# Editing a nanobody against an Icd-like protein

The target is the host cell division inhibitor Icd-like protein from Enterobacterales.

Target sequence: MAYSHSTQTRPEKTYQWRFLALNRSDMSAKCCRVSVEALTEHDARMVLAPFFILSFAGRLPVPEVANV

Starting nanobody (VHH): QVQLQESGGGLVQAGGSLRLSCAASGTILGIIPSGWYRQAPGKERELVASILGETLTYYADSVKGRFTISRDNAKNTVYLQMNSLKPEDTAVYYCAVLIPRSPSSGPAKLYWGQGTQVTVSS

Predicted starting complex, target first:
């Protein structure tokens, strides 16, 4: 029996990161819902935050295989 | 199917310039958010510059006035012109794009390039 020692890091699975988003360029615009598939909430926020004010609205799993 | 090909990194002396390119295939970059991010050893990945649509841009304070993001839709490519480079700009630079799916089929997906090393010597 081989002993193995490996570093376990966070899963490589992506999630749907859902936000309510308000357009920074037009504060009179209606708030909208946006969803981003990404590894982390941080990544999803980094991409959107320059252009939107974001309020977290959920994390959903992303199925790996269609029809499962 | 979506691929991002980064190029233009390398070694440069302080005060020098580099132009990074991120060529996309399998998608059209038109209105989607695209950006350049960087990660230095031991630090978290940070936003450097981003572009939405034709004209809306954002720059981190540390690069404002020195770096310029642009997009050439005919070549489906996003660029980062980096001028007046400093040793603290040394990092791996990543291109990232947020690709929408059809409005009813699911969330937009975030894609990353492989990264290109930029090293600024003093």
């Amino acid at each position: 029996m081989a002993y193995s020692h490996s570093t376990q890091t966070r899963p490589e699975k992506t999630y749907q990161w859902r936000f309510l988003a308000l357009n920074r360029s037009d504060m009179s615009a209606k708030c909208c819902r946006v969803s981003v598939e990404a590894l982390t909430e941080h990544d999803a926020r980094m991409v959107l935050a320059p252009f939107f004010i974001l309020s977290f609205a959920g994390r959903l799993p992303v199925p790996e295989v269609a029809n499962v | 199917q979506v691929q991002l090909q980064e190029s233009g990194g390398g070694l440069v002396q302080a005060g020098g310039s580099l132009r990074l390119s991120c060529a996309a295939s399998g998608t059209i970059l038109g209105i989607i958010p695209s950006g350049w991010y960087r990660q230095a050893p031991g630090k978290e990945r940070e936003l450097v510059a981003s572009i939405l649509g034709e004209t809306l841009t954002y720059y981190a304070d540390s690069v404002k006035g020195r770096f310029t993001i642009s997009r050439d839709n005919a070549k489906n490519t996003v660029y980062l012109q980096m001028n007046s480079l400093k040793p603290e700009d040394t990092a791996v630079y990543y291109c990232a794009v947020l690709i929408p799916r059809s409005p009813s089929s699911g969330p937009a997906k975030l894609y990353w390039g492989q990264g290109t090393q930029v090293t600024v010597s003093s």

The site has two parts. CDR3 pairs backbone to backbone with the target strand at S35 and E37, and its L98 and L110 reach V47 on a target helix. CDR2 covers the target loop residues P50 and F51. From the nanobody's framework, Y37 and W112 meet the helix and L47 meets target P50. Numbering is sequential along each chain, not by an antibody scheme.

All structures and binding outcomes here are computed predictions, and none has been measured. Each mutant is built from and compared with the reference, meaning the best design so far.

## S105W

In the starting design, S105 of CDR3 has no consistent contact with the target. Tryptophan here ranks worse, and the complex can no longer be placed reliably. The contacts don't explain the loss.

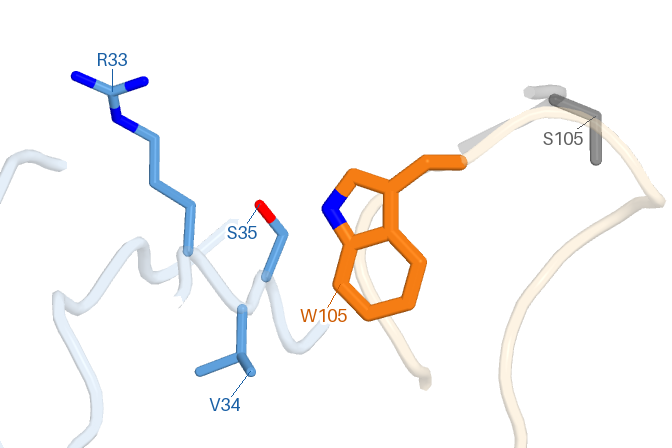
S105W overlaid on the reference pose near target R33, V34 and S35, with the old side chain gray, the new one orange and target residues blue. Here and below, any dashes link polar atoms that lie close in one sampled model; some don't hold up in repeat predictions, and the text doesn't count them.

## A108R

A108 in CDR3 forms backbone hydrogen bonds with target S35 and E37. Arginine gives a predicted loss, with an uncertain binding mode. A positive charge near E37 looks attractive, but the long side chain may disturb the strand pairing.

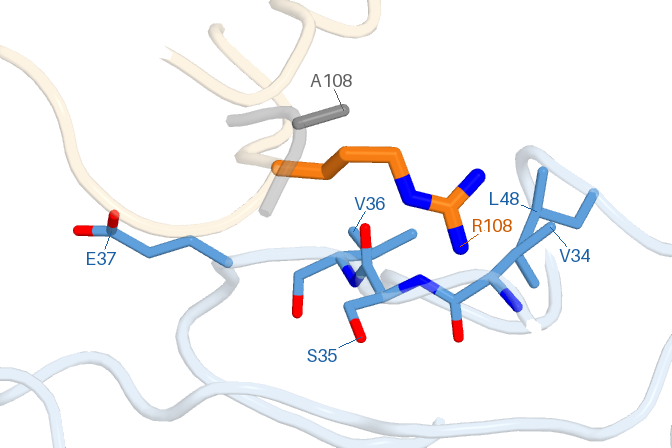
A108R overlaid on the reference pose, beside target S35, V36 and E37.

## S50L

S50 in CDR2 rests against target F51. The leucine mutant ranks worse and has no dependable pose. Leucine generally suits an aromatic neighbor, so the trouble may be lack of room.

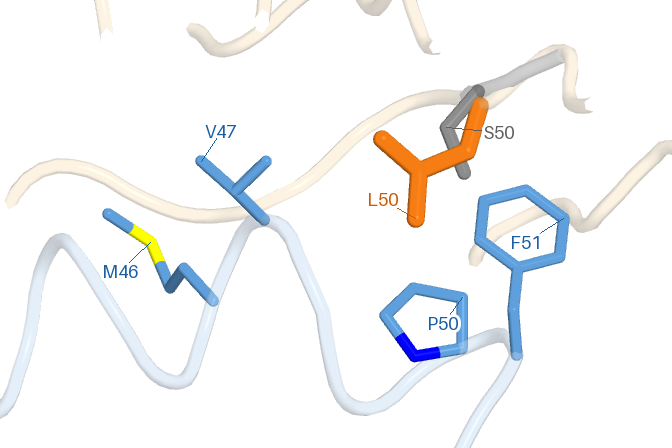
S50L overlaid on the reference pose, with target V47, P50 and F51.

## P33S/L52F/L98Y

P33 in CDR1 grazes target V47, L52 in CDR2 touches target F51, and L98 in CDR3 lies against target V36 and V47. Together the edits rank worse, leaving the placement in doubt. Tyrosine may be too large or polar for the two valines, but no edit is isolated.

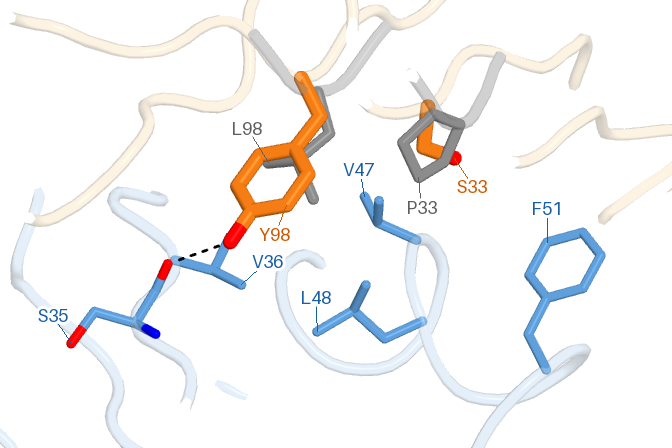
L98Y and P33S with target V36, V47, L48 and F51.

## L52S/Y58Q/L110N

In CDR2, L52 and Y58 cover target F51 and P50, respectively. L110 in CDR3 pairs with the backbone of target E37 and contacts A38, D43 and V47. The predicted loss is large, and no reliable pose emerges. All three edits replace hydrophobic surface with polar groups, a plausible shared cause.

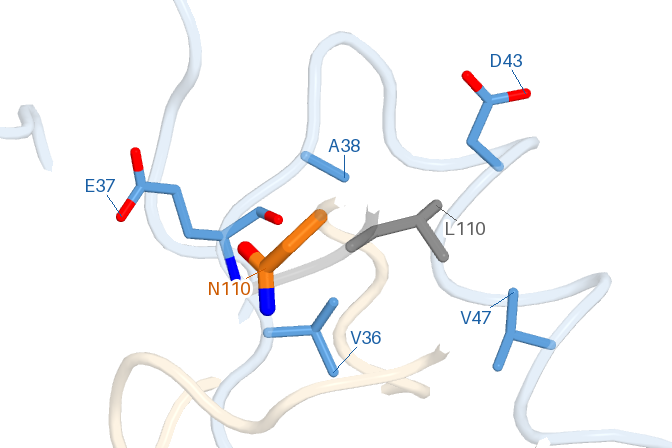
L110N overlaid on the reference pose, among target E37, A38, D43 and V47.

## Y58V

Y58 in CDR2 leans on target P50. Valine ranks far better, and this mutant becomes the reference.

V58 touches both P50 and F51 of the target, and other nanobody residues gain contacts too: P33 with target F51, S50 with target P50, and Y37 through a hydrogen bond to the backbone of target M46. The compact side chain probably lets this whole face settle closer.

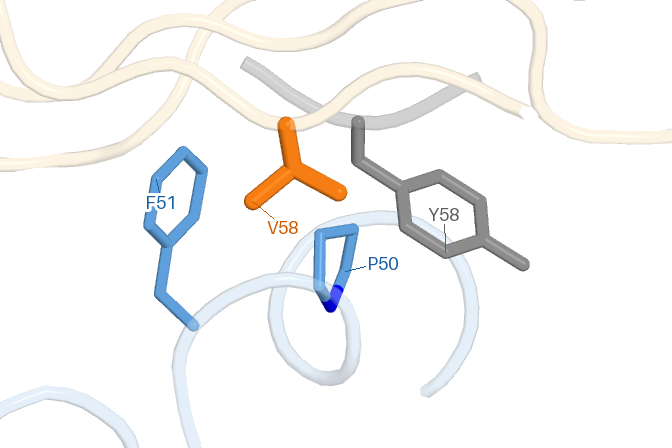
Y58V beside target P50 and F51.

## L56R

L56 in CDR2 lies against target F51. With arginine the ranking is about the same, so the reference keeps leucine. R56 holds the F51 contact and hydrogen bonds to target N23 and S25, while nanobody P33 reaches target F52. The new bonds may only repay the cost of ordering and desolvating arginine.

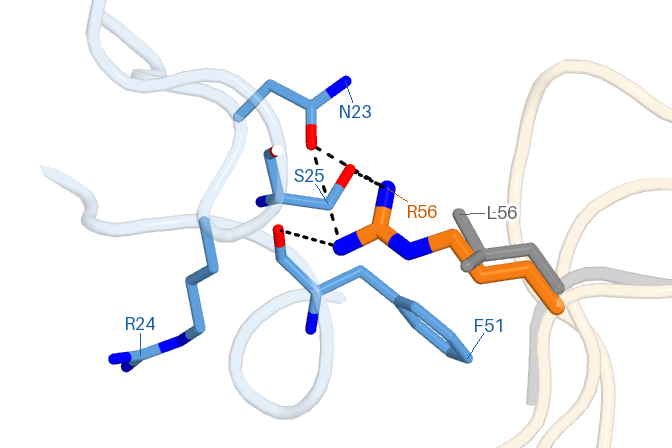
L56R with target N23, R24, S25 and F51.

## L52F/V58W/S104F

L52 touches target F51, V58 touches target P50 and F51, and S104 in CDR3 has no regular partner. Three aromatics bring a large predicted loss and an unresolved binding mode. Renewed bulk at 58 is a reasonable suspect, though the other edits could contribute.

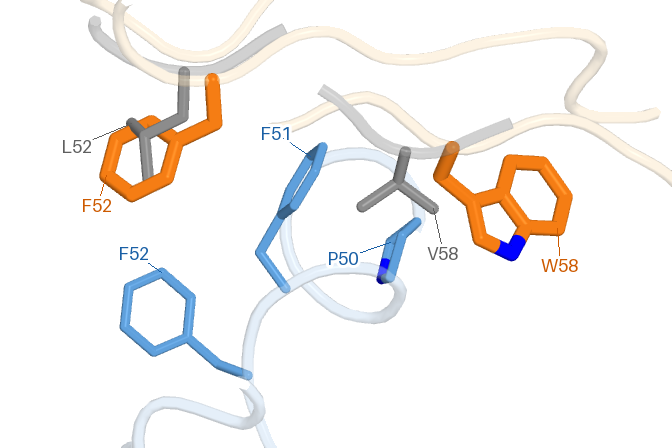
L52F and V58W around target P50, F51 and F52.

## R101N/P107N/K109N

In the reference's CDR3, R101 forms a salt bridge with target E37, K109 touches the same glutamate, and P107 contacts target Q16, S35 and V36. This mutant ranks far worse and cannot be positioned with confidence. Losing positive charge near E37 and losing proline's rigidity could both matter.

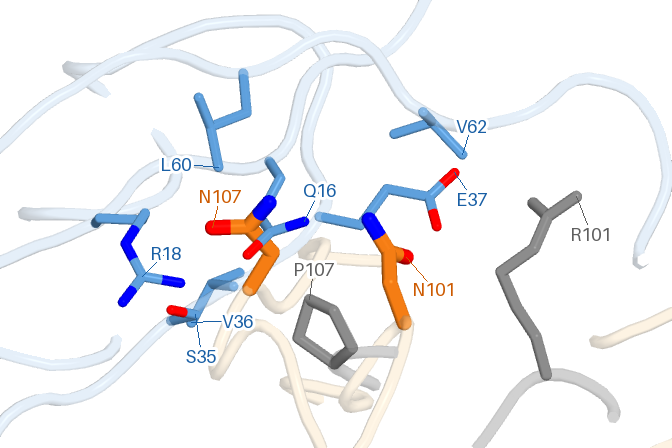
P107N and R101N overlaid on the reference pose, with target Q16, S35, V36 and E37.

## L56I

This edit moves the branch point of L56, which contacts target F51. There is no clear predicted change, and the reference stands. I56 still touches F51, suggesting that this contact tolerates different shapes.

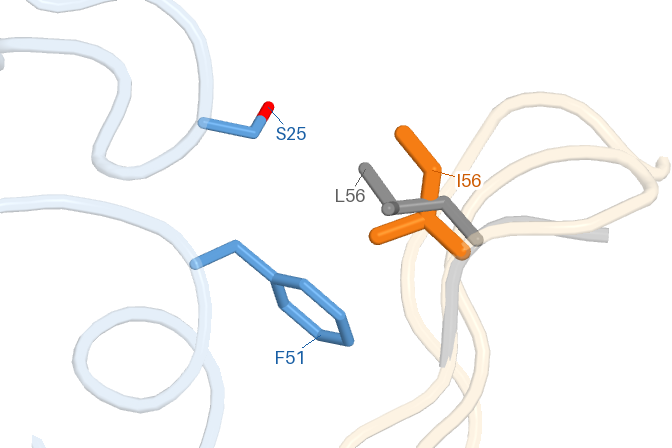
L56I near target S25 and F51.

## L56R/G106N/A108L

L56 sits against target F51. In CDR3, G106 has no persistent contact and A108 pairs with the backbone of target E37. The combination is a predicted gain, and all three edits join Y58V in the reference.

R56 touches target S25 and F51 and hydrogen bonds to N23, S25 and the F51 backbone. N106 bonds to the backbone of target S35, and L108 pairs with both S35 and E37. Since L56R alone is neutral, improved strand pairing may be responsible, but the CDR3 edits aren't separated and could depend on R56.

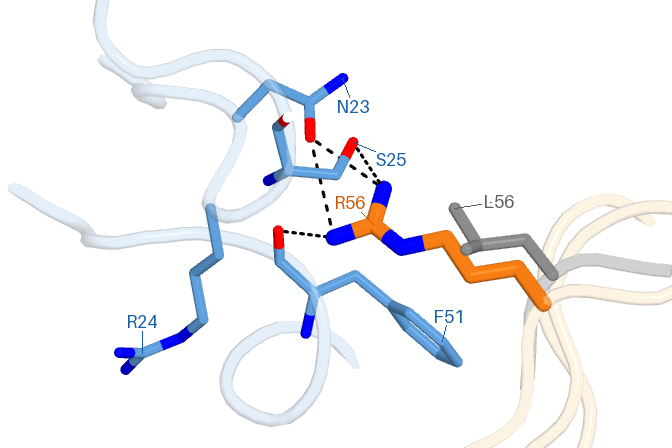
The L56R edit of this mutant, with target N23, R24, S25 and F51.

## S105W on the updated reference

S105 now neighbors N106 and still lacks a stable target contact. Tryptophan ranks worse here as well. W105 finds no lasting partner either, so any cost may lie in the loop's conformation.

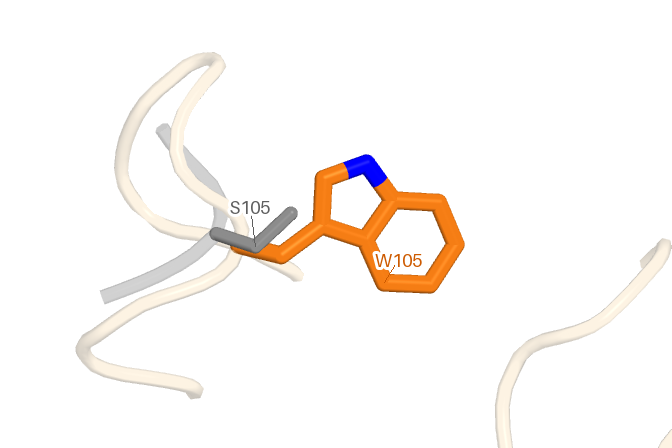
S105W, with no target residue close enough to draw.

## S50N

The nanobody's S50 now touches target P50 and F51. Asparagine produces a large predicted loss, even though N50 keeps both contacts and adds a hydrogen bond to the backbone of target V47. Fitting a larger polar group here probably costs more than that bond returns.

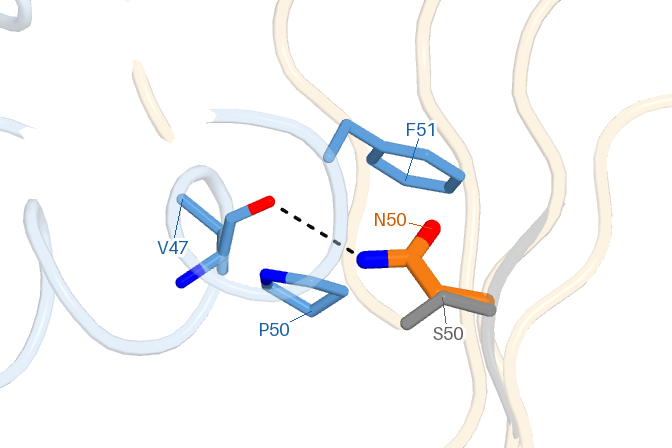
S50N with target V47, P50 and F51.

## P33Q/A96S/L98F

P33 contacts target F51, A96 in CDR3 only brushes target V47, and L98 meets target V36, V47 and L48. The mutant ranks far worse.

Each new residue keeps those contacts, and Q33 adds a hydrogen bond to the backbone of target V47. Elsewhere, Y37 loses its bond to target M46, S50 leaves target P50, and R56 no longer packs against target S25. Added bulk may shift the interface, though no single edit can be blamed.

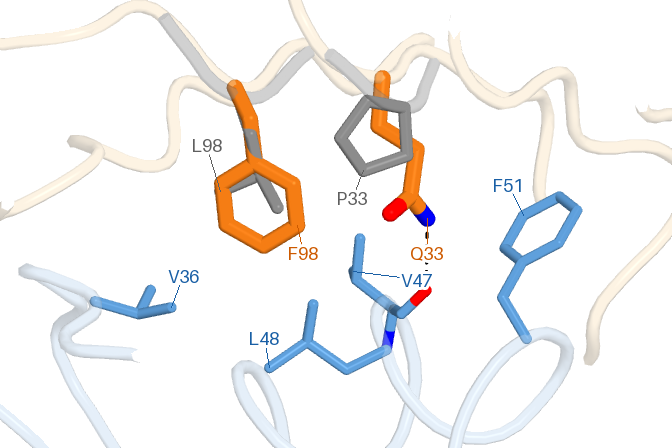
L98F and P33Q with target V36, V47, L48 and F51.

## V58Y

V58 spans target P50 and F51, and this edit restores the starting tyrosine. The result is a large predicted loss. Y58 reaches only P50, while P33 loses target F51 and Y37 loses its bond to target M46. This mirrors Y58V and supports the idea that tyrosine props the surfaces apart.

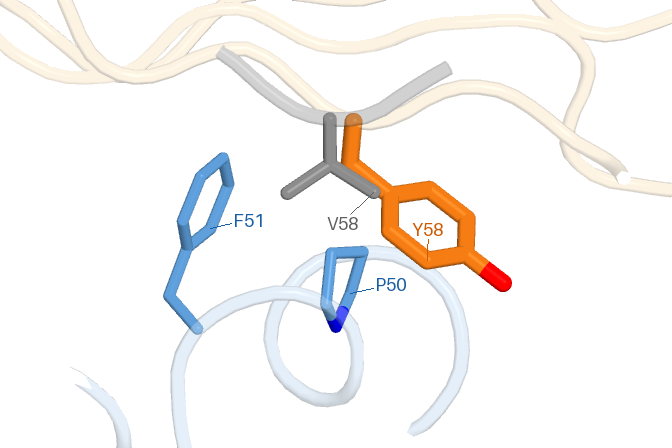
V58Y beside target P50 and F51.

## L110V

L110 pairs with the backbone of target E37 and nestles against A38, D43 and V47. Valine ranks far worse. The backbone bond survives, but of the other three partners only V47 remains. W112 also loses target V47, and R56 its packing against target S25. Valine seems too short to fill the space between strand and helix.

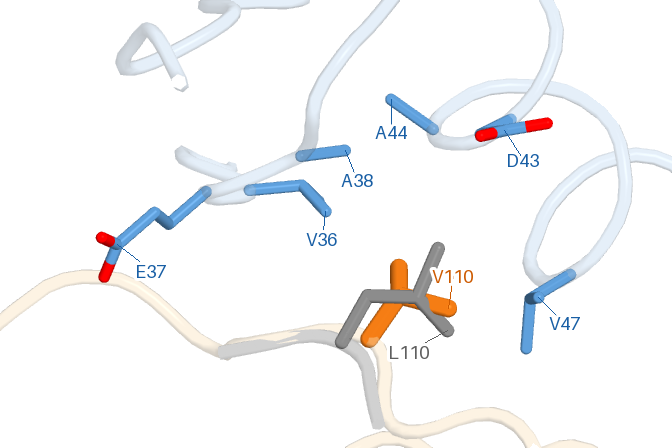
L110V among target E37, A38, D43 and V47.

## L52R

L52 in CDR2 rests on target F51. Arginine is a predicted loss. R52 touches both F51 and F52 of the target, while L98 loses target L48. The extra reach likely fails to offset placing a charge against two hydrophobic rings.

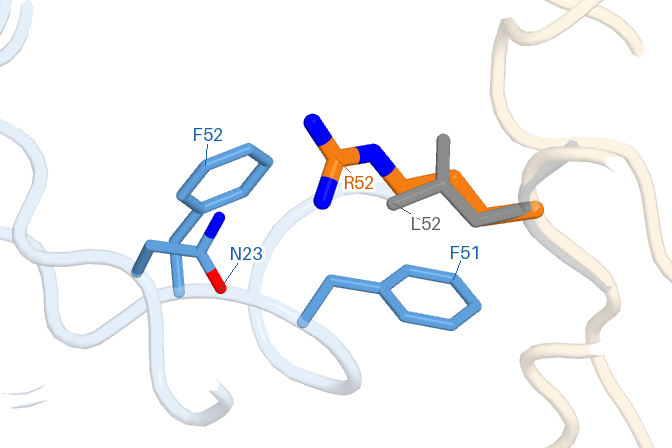
L52R with target N23, F51 and F52.

## S50T

This edit adds a methyl group to S50, which sits against target P50 and F51. The mutant ranks worse. T50 retains both contacts, but P33 loses target F51, Y37 its bond to target M46, and L98 its contact with target L48. All three replacements for serine are larger and all lose, which points to a tight space.

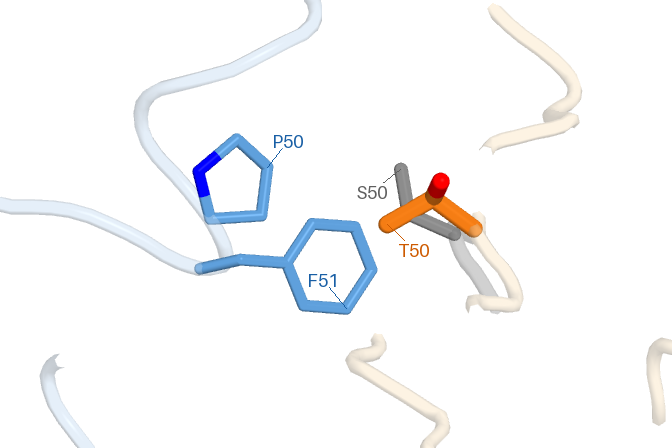
S50T beside target P50 and F51.

## P33L

P33 in CDR1 touches target F51. Leucine ranks better and is carried forward.

L33 bridges target V47 and F51, and L52 gains target F52. The Y37 bond to target M46 disappears, as do the contacts of S50 with target P50 and L98 with target L48. Better hydrophobic filling apparently outweighs these losses, so they are unlikely to explain the earlier setbacks on their own.

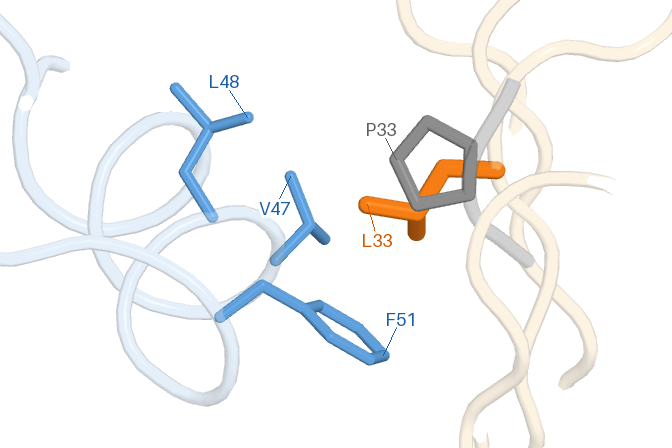
P33L with target V47, L48 and F51.

## The final design and what the target wants

The best design is P33L/L56R/Y58V/G106N/A108L. It ranks far better than the start, and its interface is predicted with confidence.

Final sequence: QVQLQESGGGLVQAGGSLRLSCAASGTILGIILSGWYRQAPGKERELVASILGETRTVYADSVKGRFTISRDNAKNTVYLQMNSLKPEDTAVYYCAVLIPRSPSSNPLKLYWGQGTQVTVSS

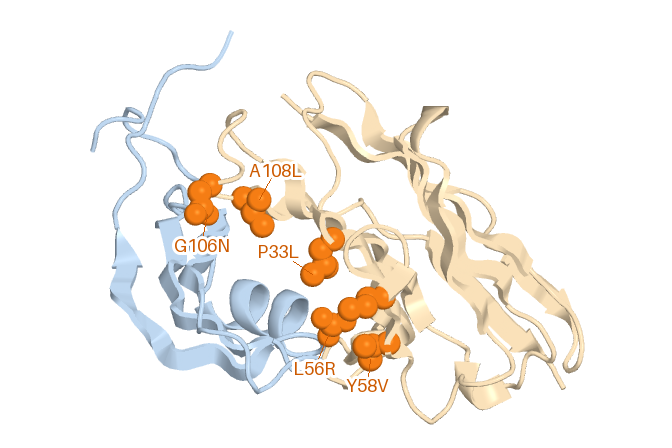
The final complex, with the target pale blue, the nanobody pale orange and side chains that differ from the start as orange spheres.

The predictions favor a closely fitted, mostly hydrophobic surface over target V47, P50 and F51. On the nanobody, that means compact valine at 58, small serine at 50, and leucine at 33 and 52. Position 56 is more tolerant, with leucine, isoleucine and arginine ranking alike in single edits. Framework Y37, L47 and W112 complete this face, though they are never varied.

Along the target strand, the favored designs keep backbone pairing from nanobody positions 108 and 110, with the full length of leucine at 110 reaching the helix. They also retain L98, P107, and the positive R101 and K109 beside target E37. Support for those four, as for N106 and L108, comes only from combined edits.

The predictions disfavor tyrosine at 58, larger residues at 50, arginine at 52, a shorter side chain at 110, arginine at 108 and tryptophan at 105. An extra hydrogen bond does not by itself bring a predicted gain here, and side-chain size and fit appear to be the better guide.